# Designing a minibinder against a SnoaL-like domain-containing protein

The target is a SnoaL-like domain-containing protein.

Target sequence: MSNTVSTLLLRNLHDVFGEIDPTRRRAAIDEIFHEDAVFCDPKGGIFRGRDEIDRIATVIKASHPDFHYQPISQPEEMGDGGRVRWVSGSPGKPPAYAGTDFAIVRDGKIAAVYLFFDDLPN

Starting binder sequence: MSEREARAEALENLLRILDREPSPEELQEVHEYHKESVASPPGAPPADRAAARVLGEIFAQYPVDTPNAELRAVLRRWLRELD

Predicted structure:
């Protein structure tokens, strides 16, 4: 499977953080993240490897089971890196969060993700 | 969003969380995540600030290993009491 930086950024939003089913979510993590990948969360967490990434994703989904994560612009690529800006919240309600995921990709899989919270768009 | 609306939304979200039958350990992680979200820039939305408060209130009265059915009953009562 060949994945671009843009595809991987979007799959992380939809197939990991948008996926309530823990088996499908773990399968997506296994497919798109390297086994030594790093996920950096603004709440002070650095999560190393697929098990820890699955754990934080599980906590985030457990905290907001009905949240969608929607890109608000096209992903932007630069070499092996890229970013996507998104909003999240319950369907049919104003967004609760806005953020930016910056990813570094190696050999068609995510090597690192850095998540930043942004101000909600006007 | 008013304080009352934020608390109502928080209670409804916590009921959705309990409907998925979390373990005591998962509930503790949810509580810690909400507290961290409130403490982290740029802060949390009103409903998540309210959820952190509600979680603090319920766990001040009930251990985190209280059966989910009992926690749900408490949260439903608190939601009814908002009016």
């Amino acid at each position: 499977m060949s994945n671009t930086v843009s595809t991987l950024l979007l799959r992380n939003l939809h197939d990991v953080f948008g996926e309530i089913d823990p088996t499908r979510r773990r399968a997506a993590i296994d497919e798109i993240f390297h086994e030594d990948a790093v996920f950096c969360d603004p709440k002070g967490g650095i999560f190393r490897g697929r098990d820890e990434i699955d754990r934080i994703a599980t906590v985030i989904k457990a905290s907001h089971p009905d949240f969608h994560y929607q890109p608000i612009s096209q992903p932007e690529e630069m070499g092996d890196g890229g970013r996507v800006r998104w909003v999240s919240g319950s369907p049919g309600k104003p967004p609760a969060y806005a953020g930016t995921d910056f990813a570094i990709v190696r050999d068609g899989k995510i090597a690192a993700v850095y998540l930043f919270f942004d101000d909600l768009p006007n | 969003m008013s304080e009352r609306e934020a608390r109502a939304e928080a209670l409804e979200n916590l009921l959705r969380i309990l409907d998925r039958e979390p373990s005591p350990e998962e509930l503790q992680e949810v509580h810690e995540y909400h507290k961290e979200s409130v403490a982290s820039p740029p802060g949390a939305p009103p409903a998540d600030r309210a959820a952190a408060r509600v979680l603090g209130e319920i766990f001040a009265q009930y251990p985190v290993d209280t059966p989910n059915a009992e926690l749900r009953a408490v949260l439903r009562r608190w939601l009814r009491e908002l009016d």

All structures and outcomes here are computed predictions, and real binding may differ.

## 1. Ile17Leu and Pro67Ser

In the starting binder, the first parent, Ile17 of helix 1 rests against target Ser63 and Pro65, while loop residue Pro67 has no lasting target contact. Predicted binding is weaker with these substitutions, so the parent stays. Leu17 meets target Ala62 instead, and binder Arg16 loses its salt bridge to target Asp66. Leucine's different branching may unsettle the helix, though Ser67 could contribute.

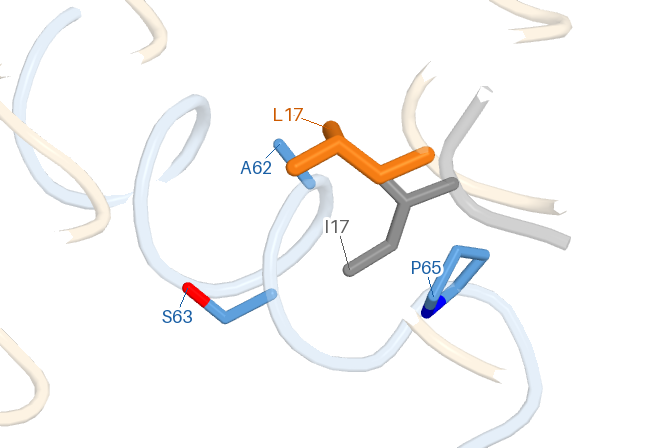
Ile17Leu beside target Ala62, Ser63 and Pro65, with the old side chain gray, the new one orange and target residues blue. The close-ups each come from a single predicted structure, whose polar contacts are dashed; the text goes by what most predictions agree on, which may be fewer bonds.

## 2. Val30Ala and Ser37Asp

On binder helix 2, Val30 touches target Ala62 and Ser63, and Ser37 touches target Lys43. This variant is predicted to bind more weakly and is dropped. Asp37 forms a salt bridge with that lysine, but Ala30 only grazes target Val59 and the binder shifts. The charge pair apparently cannot offset the lost nonpolar contact.

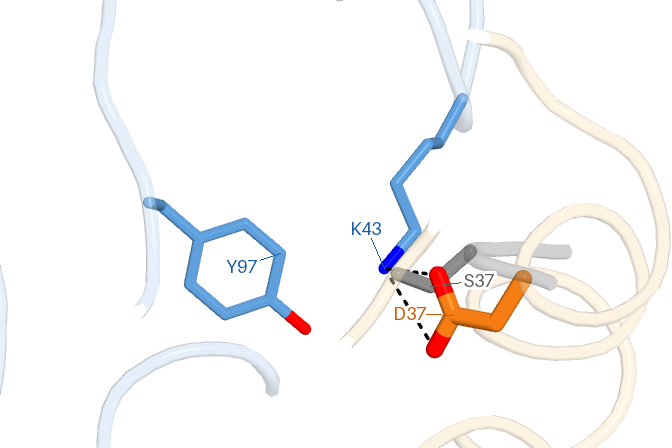
Ser37Asp with target Lys43 and Tyr97.

## 3. Pro42Phe and Asp48Thr

Binder loop residue Pro42 lies against target Phe117, and Asp48 of helix 3 hydrogen-bonds to target His64 and Tyr97. Predicted binding weakens, and neither substitution is kept. Phe42 adds contact with the target's own Pro42, but Thr48 loses the aspartate's hydrogen bonds, the likelier cost.

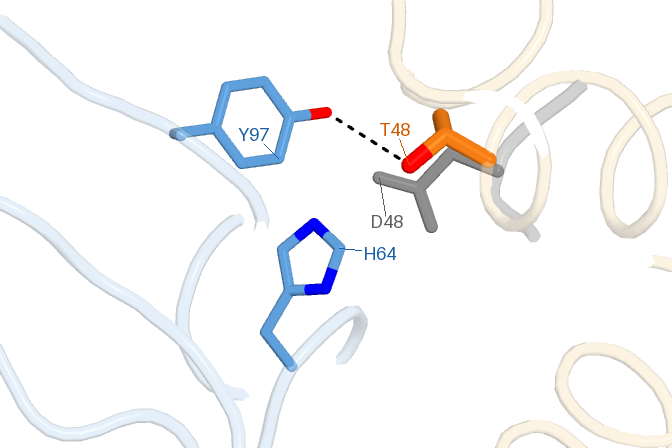
Asp48Thr with target His64 and Tyr97.

## 4. His34Phe and Gly56Asp

His34 of binder helix 2 touches target Ser63; Gly56 of helix 3 has no steady target partner. Predicted binding is stronger, making this variant the parent. Phe34 still meets target Ser63, Asp56 stays off the interface, and binder Ser37 gains a hydrogen bond to target Lys43. A less polar ring may be easier to bury, although the substitutions' effects cannot be separated.

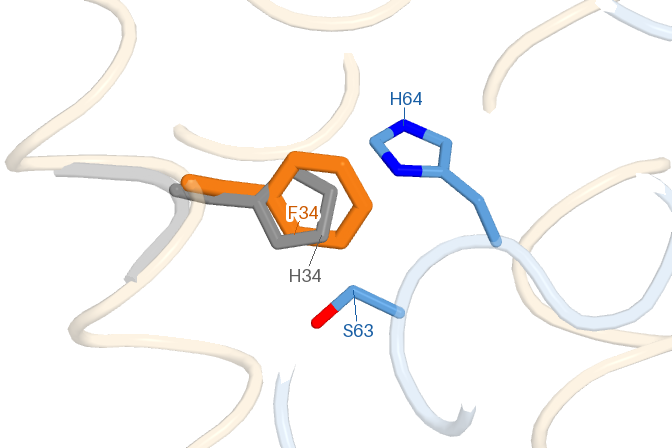
His34Phe with target Ser63 and His64.

## 5. Pro45Ile

Pro45, in the binder loop after helix 2, sits against target Ala96 and Tyr97. Isoleucine strengthens predicted binding and is carried forward. It keeps those strand contacts and adds a backbone hydrogen bond to target Tyr97. Proline lacks an amide hydrogen and restricts the backbone, so replacing it plausibly permits this bond.

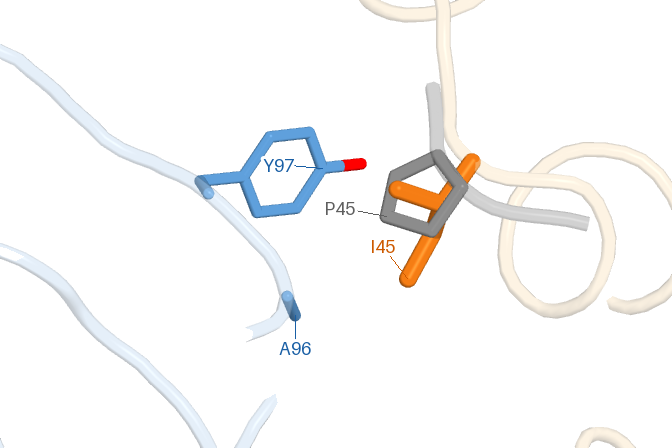
Pro45Ile with target Ala96 and Tyr97.

## 6. Glu26Leu and Pro41Tyr

Glu26 of binder helix 2 makes no sustained target contact, and loop residue Pro41 only brushes target Lys43. Together the substitutions give stronger predicted binding and a new parent. Leu26 covers target Val59 and Ala62, while Tyr41 meets target Tyr97 and Phe117. Either nonpolar patch could outweigh the losses, which include hydrogen bonds to target Lys43.

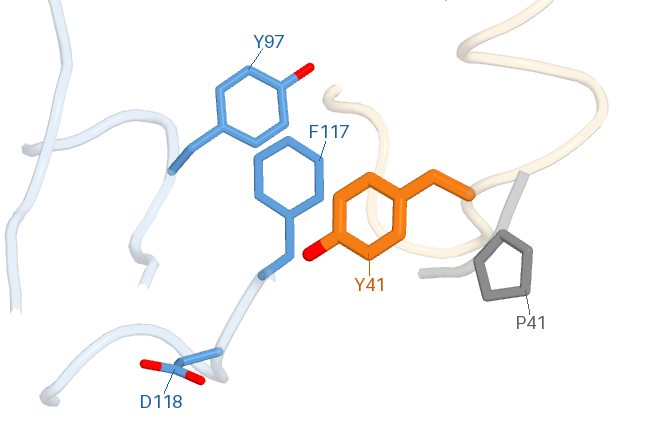
Pro41Tyr with target Tyr97, Phe117 and Asp118.

## 7. Glu25Gln and Tyr41Trp

Glu25 of binder helix 2 lacks a steady target contact, whereas Tyr41 leans on target Tyr97 and Phe117. Predicted binding is about the same, so the parent stands. Gln25 remains unengaged, and Trp41 keeps the aromatic partners while reaching target Lys43. There seems to be room for a larger ring, without evident reward.

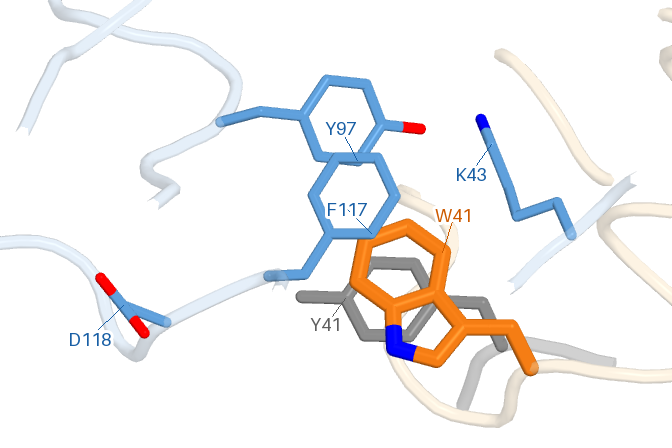
Tyr41Trp with target Lys43, Tyr97, Phe117 and Asp118.

## 8. Arg20Val and Ser37Gln

Arg20 of binder helix 1 lies along target Ile20 and Pro65, and binder Ser37 meets target Lys43. Little changes in predicted binding, and the parent is retained. Val20 keeps only target Ile20, Gln37 moves to target Phe117, and binder Tyr41 hydrogen-bonds to the backbone of target Asp118. Gains and losses may cancel.

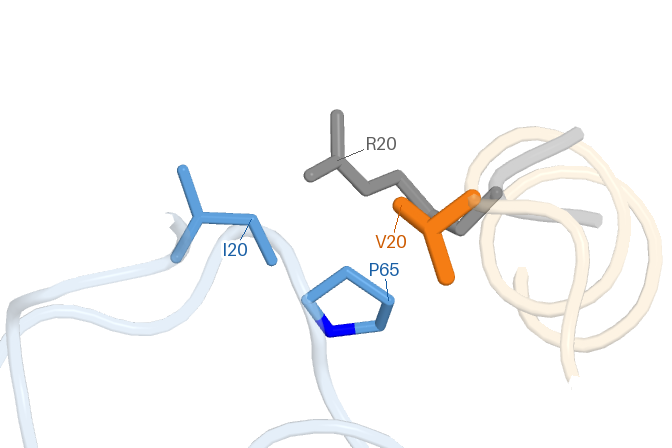
Arg20Val with target Ile20 and Pro65.

## 9. Phe34Gln

The parent's Phe34 contacts target Ser63 and His64. Glutamine leaves predicted binding essentially level and is not adopted. It scarcely reaches target Ser63, suggesting that the ring is dispensable. The gain in variant 4 may therefore owe more to removing histidine or adding Asp56.

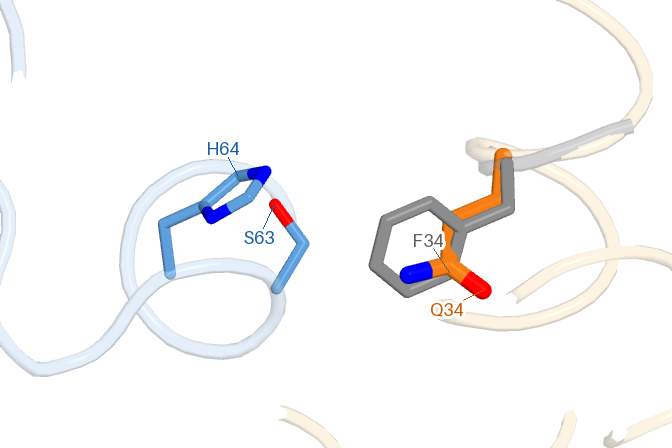
Phe34Gln with target Ser63 and His64.

## 10. Tyr41Phe and Asp48Ser

Binder Tyr41 touches target Tyr97 and Phe117, and binder Asp48 hydrogen-bonds to target His64 and Tyr97. Predicted binding is far weaker, and the variant is discarded. Phe41 loses target Phe117, Ser48 loses target His64, and binder Asn13 and Ile45 lose their hydrogen bonds to the target. As in variant 3, a small hydroxyl side chain may replace the carboxylate poorly, though Phe41 could share the blame.

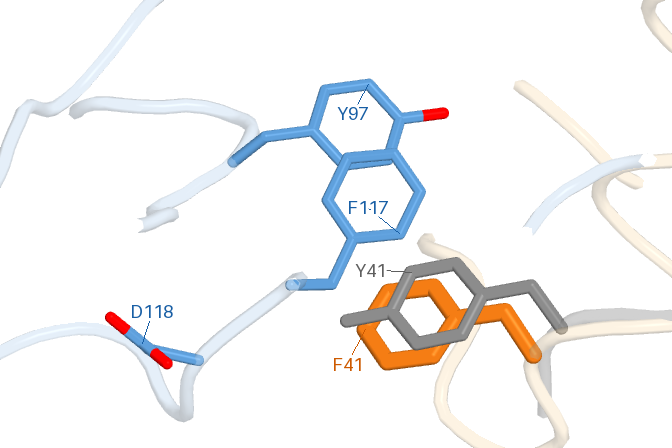
Tyr41Phe with target Tyr97, Phe117 and Asp118.

## 11. Glu9Asp and Tyr41Trp

Glu9 of binder helix 1 skims target Lys93, while binder Tyr41 rests on target Tyr97 and Phe117. Predicted binding holds steady, leaving the parent in place. Asp9 has no lasting contact, and Trp41 again adds target Lys43. The glancing contact at position 9 probably matters little.

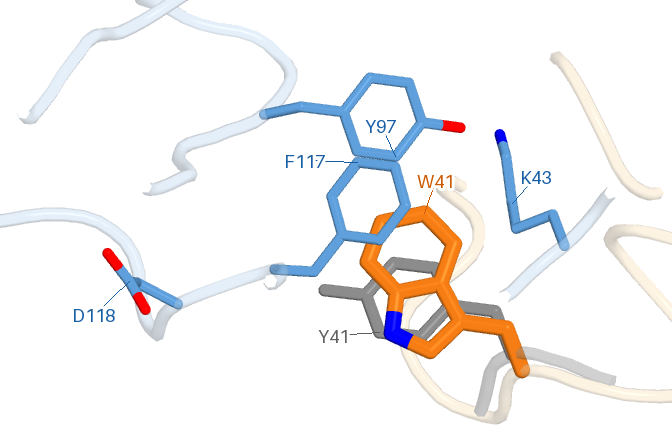
Tyr41Trp with target Lys43, Tyr97, Phe117 and Asp118.

## 12. Glu36Ile and Ile45Glu

Glu36 of binder helix 2 just reaches target Lys43; binder Ile45 covers target Ala96 and Tyr97. The pair weakens predicted binding greatly and is rejected. Ile36 settles against the lysine, and Glu45 preserves the strand contacts and backbone hydrogen bond, so local contacts do not explain the drop. Partly burying a charge at position 45 may be costly, and farther away binder Asn13 and Arg16 lose contacts.

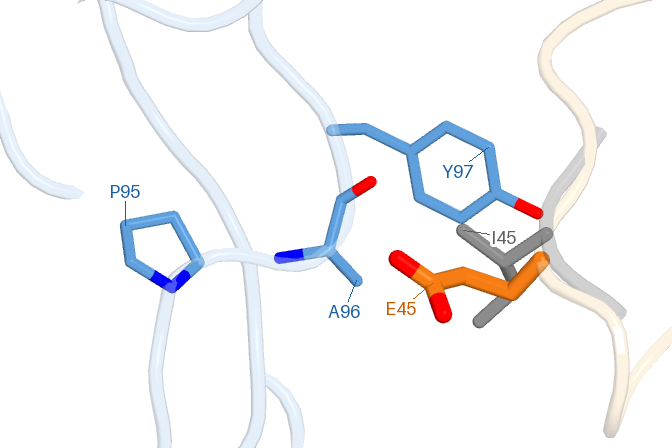
Ile45Glu with target Pro95, Ala96 and Tyr97.

## 13. Ile17Met and Tyr33Arg

Binder Ile17 meets target Ser63 and Pro65, and Tyr33 of helix 2 spans target Lys43, Val59 and Ile60. With predicted binding roughly unchanged, the parent remains. Met17 moves to target Ala62. Arg33 keeps the tyrosine's partners, adds target Ile56 and forms a salt bridge with target Asp41, possibly offsetting a cost at position 17.

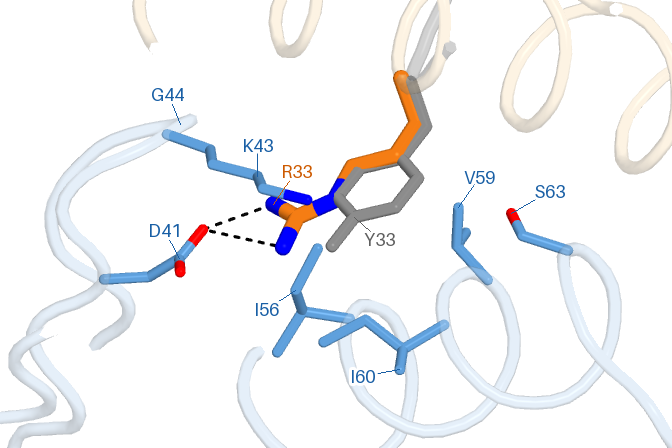
Tyr33Arg with target Asp41, Lys43, Ile56, Val59 and Ile60.

## 14. Ile17Ser and Glu25Phe

The parent's Ile17 sits against target Ser63 and Pro65, while its Glu25 has no regular target partner. Much weaker predicted binding rules this variant out. Ser17 hydrogen-bonds to the backbone of target Ala62, Phe25 finds no partner, and binder Arg16, Arg20 and Leu26 lose contacts. Despite new contacts nearby, a small polar residue probably cannot fill isoleucine's place.

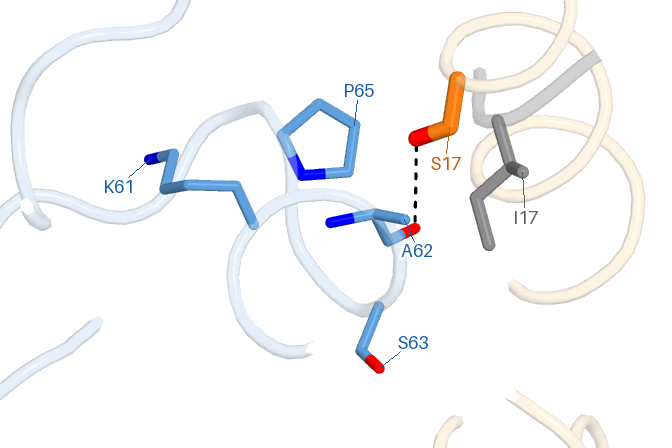
Ile17Ser with target Lys61, Ala62, Ser63 and Pro65.

## 15. Arg16Tyr

Arg16 of binder helix 1 forms a salt bridge with target Asp66. The variant is predicted to bind about as well as the parent, which stays. Tyr16 lies across target Pro65 and Asp66, and binder Asn13 loses its hydrogen bond to the backbone of target Ser63. Ring contact may compensate for the lost polar interactions.

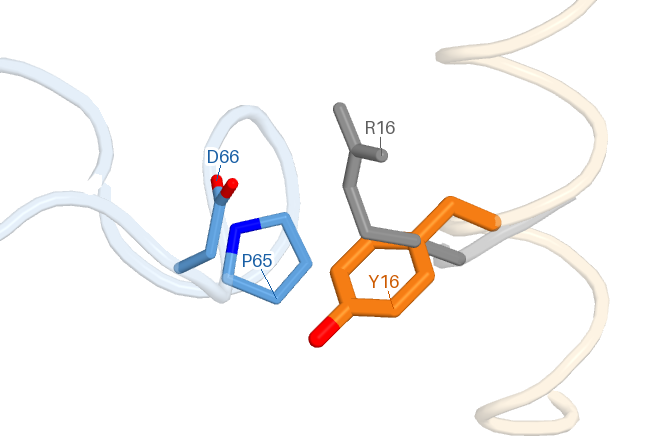
Arg16Tyr with target Pro65 and Asp66.

## 16. Arg20Trp and Tyr41Phe

Binder Arg20 touches target Ile20 and Pro65; binder Tyr41 touches target Tyr97 and Phe117. Predicted binding comes out weaker, so the parent is kept. The new rings retain those partners and Phe41 adds target Lys43. Binder Asn13 loses its hydrogen bond, but variant 15 tolerates that, leaving no clear explanation in the contacts. The missing hydroxyl or tryptophan's bulk may matter.

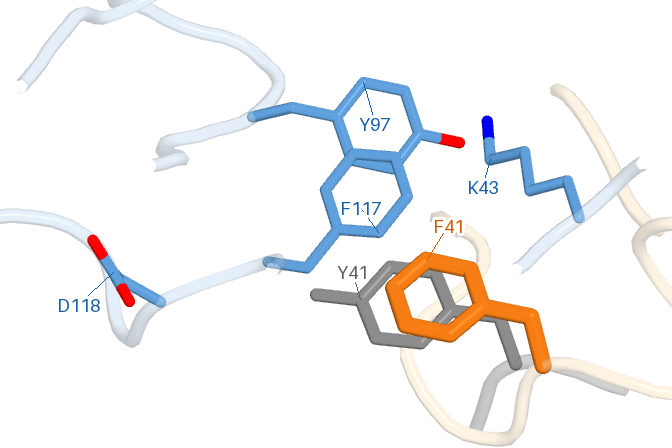
Tyr41Phe with target Lys43, Tyr97, Phe117 and Asp118.

## 17. Arg16Gln and Tyr41Val

Binder Arg16 pairs with target Asp66, and binder Tyr41 adjoins target Tyr97 and Phe117. The result is weaker predicted binding, and the variant is set aside. Gln16 hardly reaches the aspartate, while Val41 touches target Lys43 and Phe117 but not Tyr97. Shorter reach at either position could account for the loss.

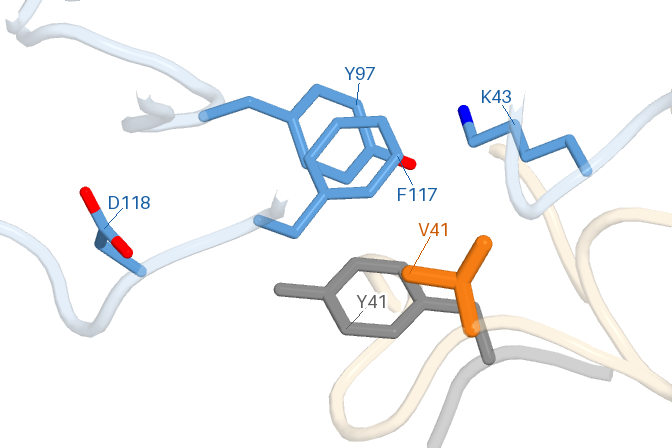
Tyr41Val with target Lys43, Tyr97, Phe117 and Asp118.

## What this target wants from a binder

The best design is variant 6, carrying Glu26Leu, His34Phe, Pro41Tyr, Pro45Ile and Gly56Asp. Its predicted binding is far stronger than the starting binder's, and its interface is modelled with confidence.

Final sequence: MSEREARAEALENLLRILDREPSPELLQEVHEYFKESVASYPGAIPADRAAARVLDEIFAQYPVDTPNAELRAVLRRWLRELD

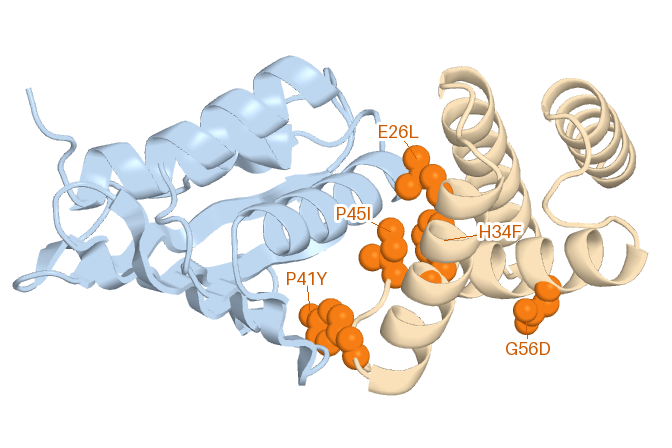
The final complex, with the target pale blue, the binder pale orange and side chains that differ from the start as orange spheres.

Around target Ala96, Tyr97 and Phe117, the predictions favor a binder loop with tyrosine or tryptophan at 41 and isoleucine at 45, the only gain traced to a single substitution. They also favor binder Asp48 bridging target His64 and Tyr97. Along target Val59 to Pro65, they favor nonpolar binder side chains: Ile17, Leu26 and Val30. Binder positions 16, 20, 33 and 34 tolerate some quite different residues.

The predictions argue against small side chains at 17 and 30, phenylalanine or valine at 41, proline or a negative charge at 45, and serine or threonine at 48. Most of these cautions rest on paired substitutions and remain inferences.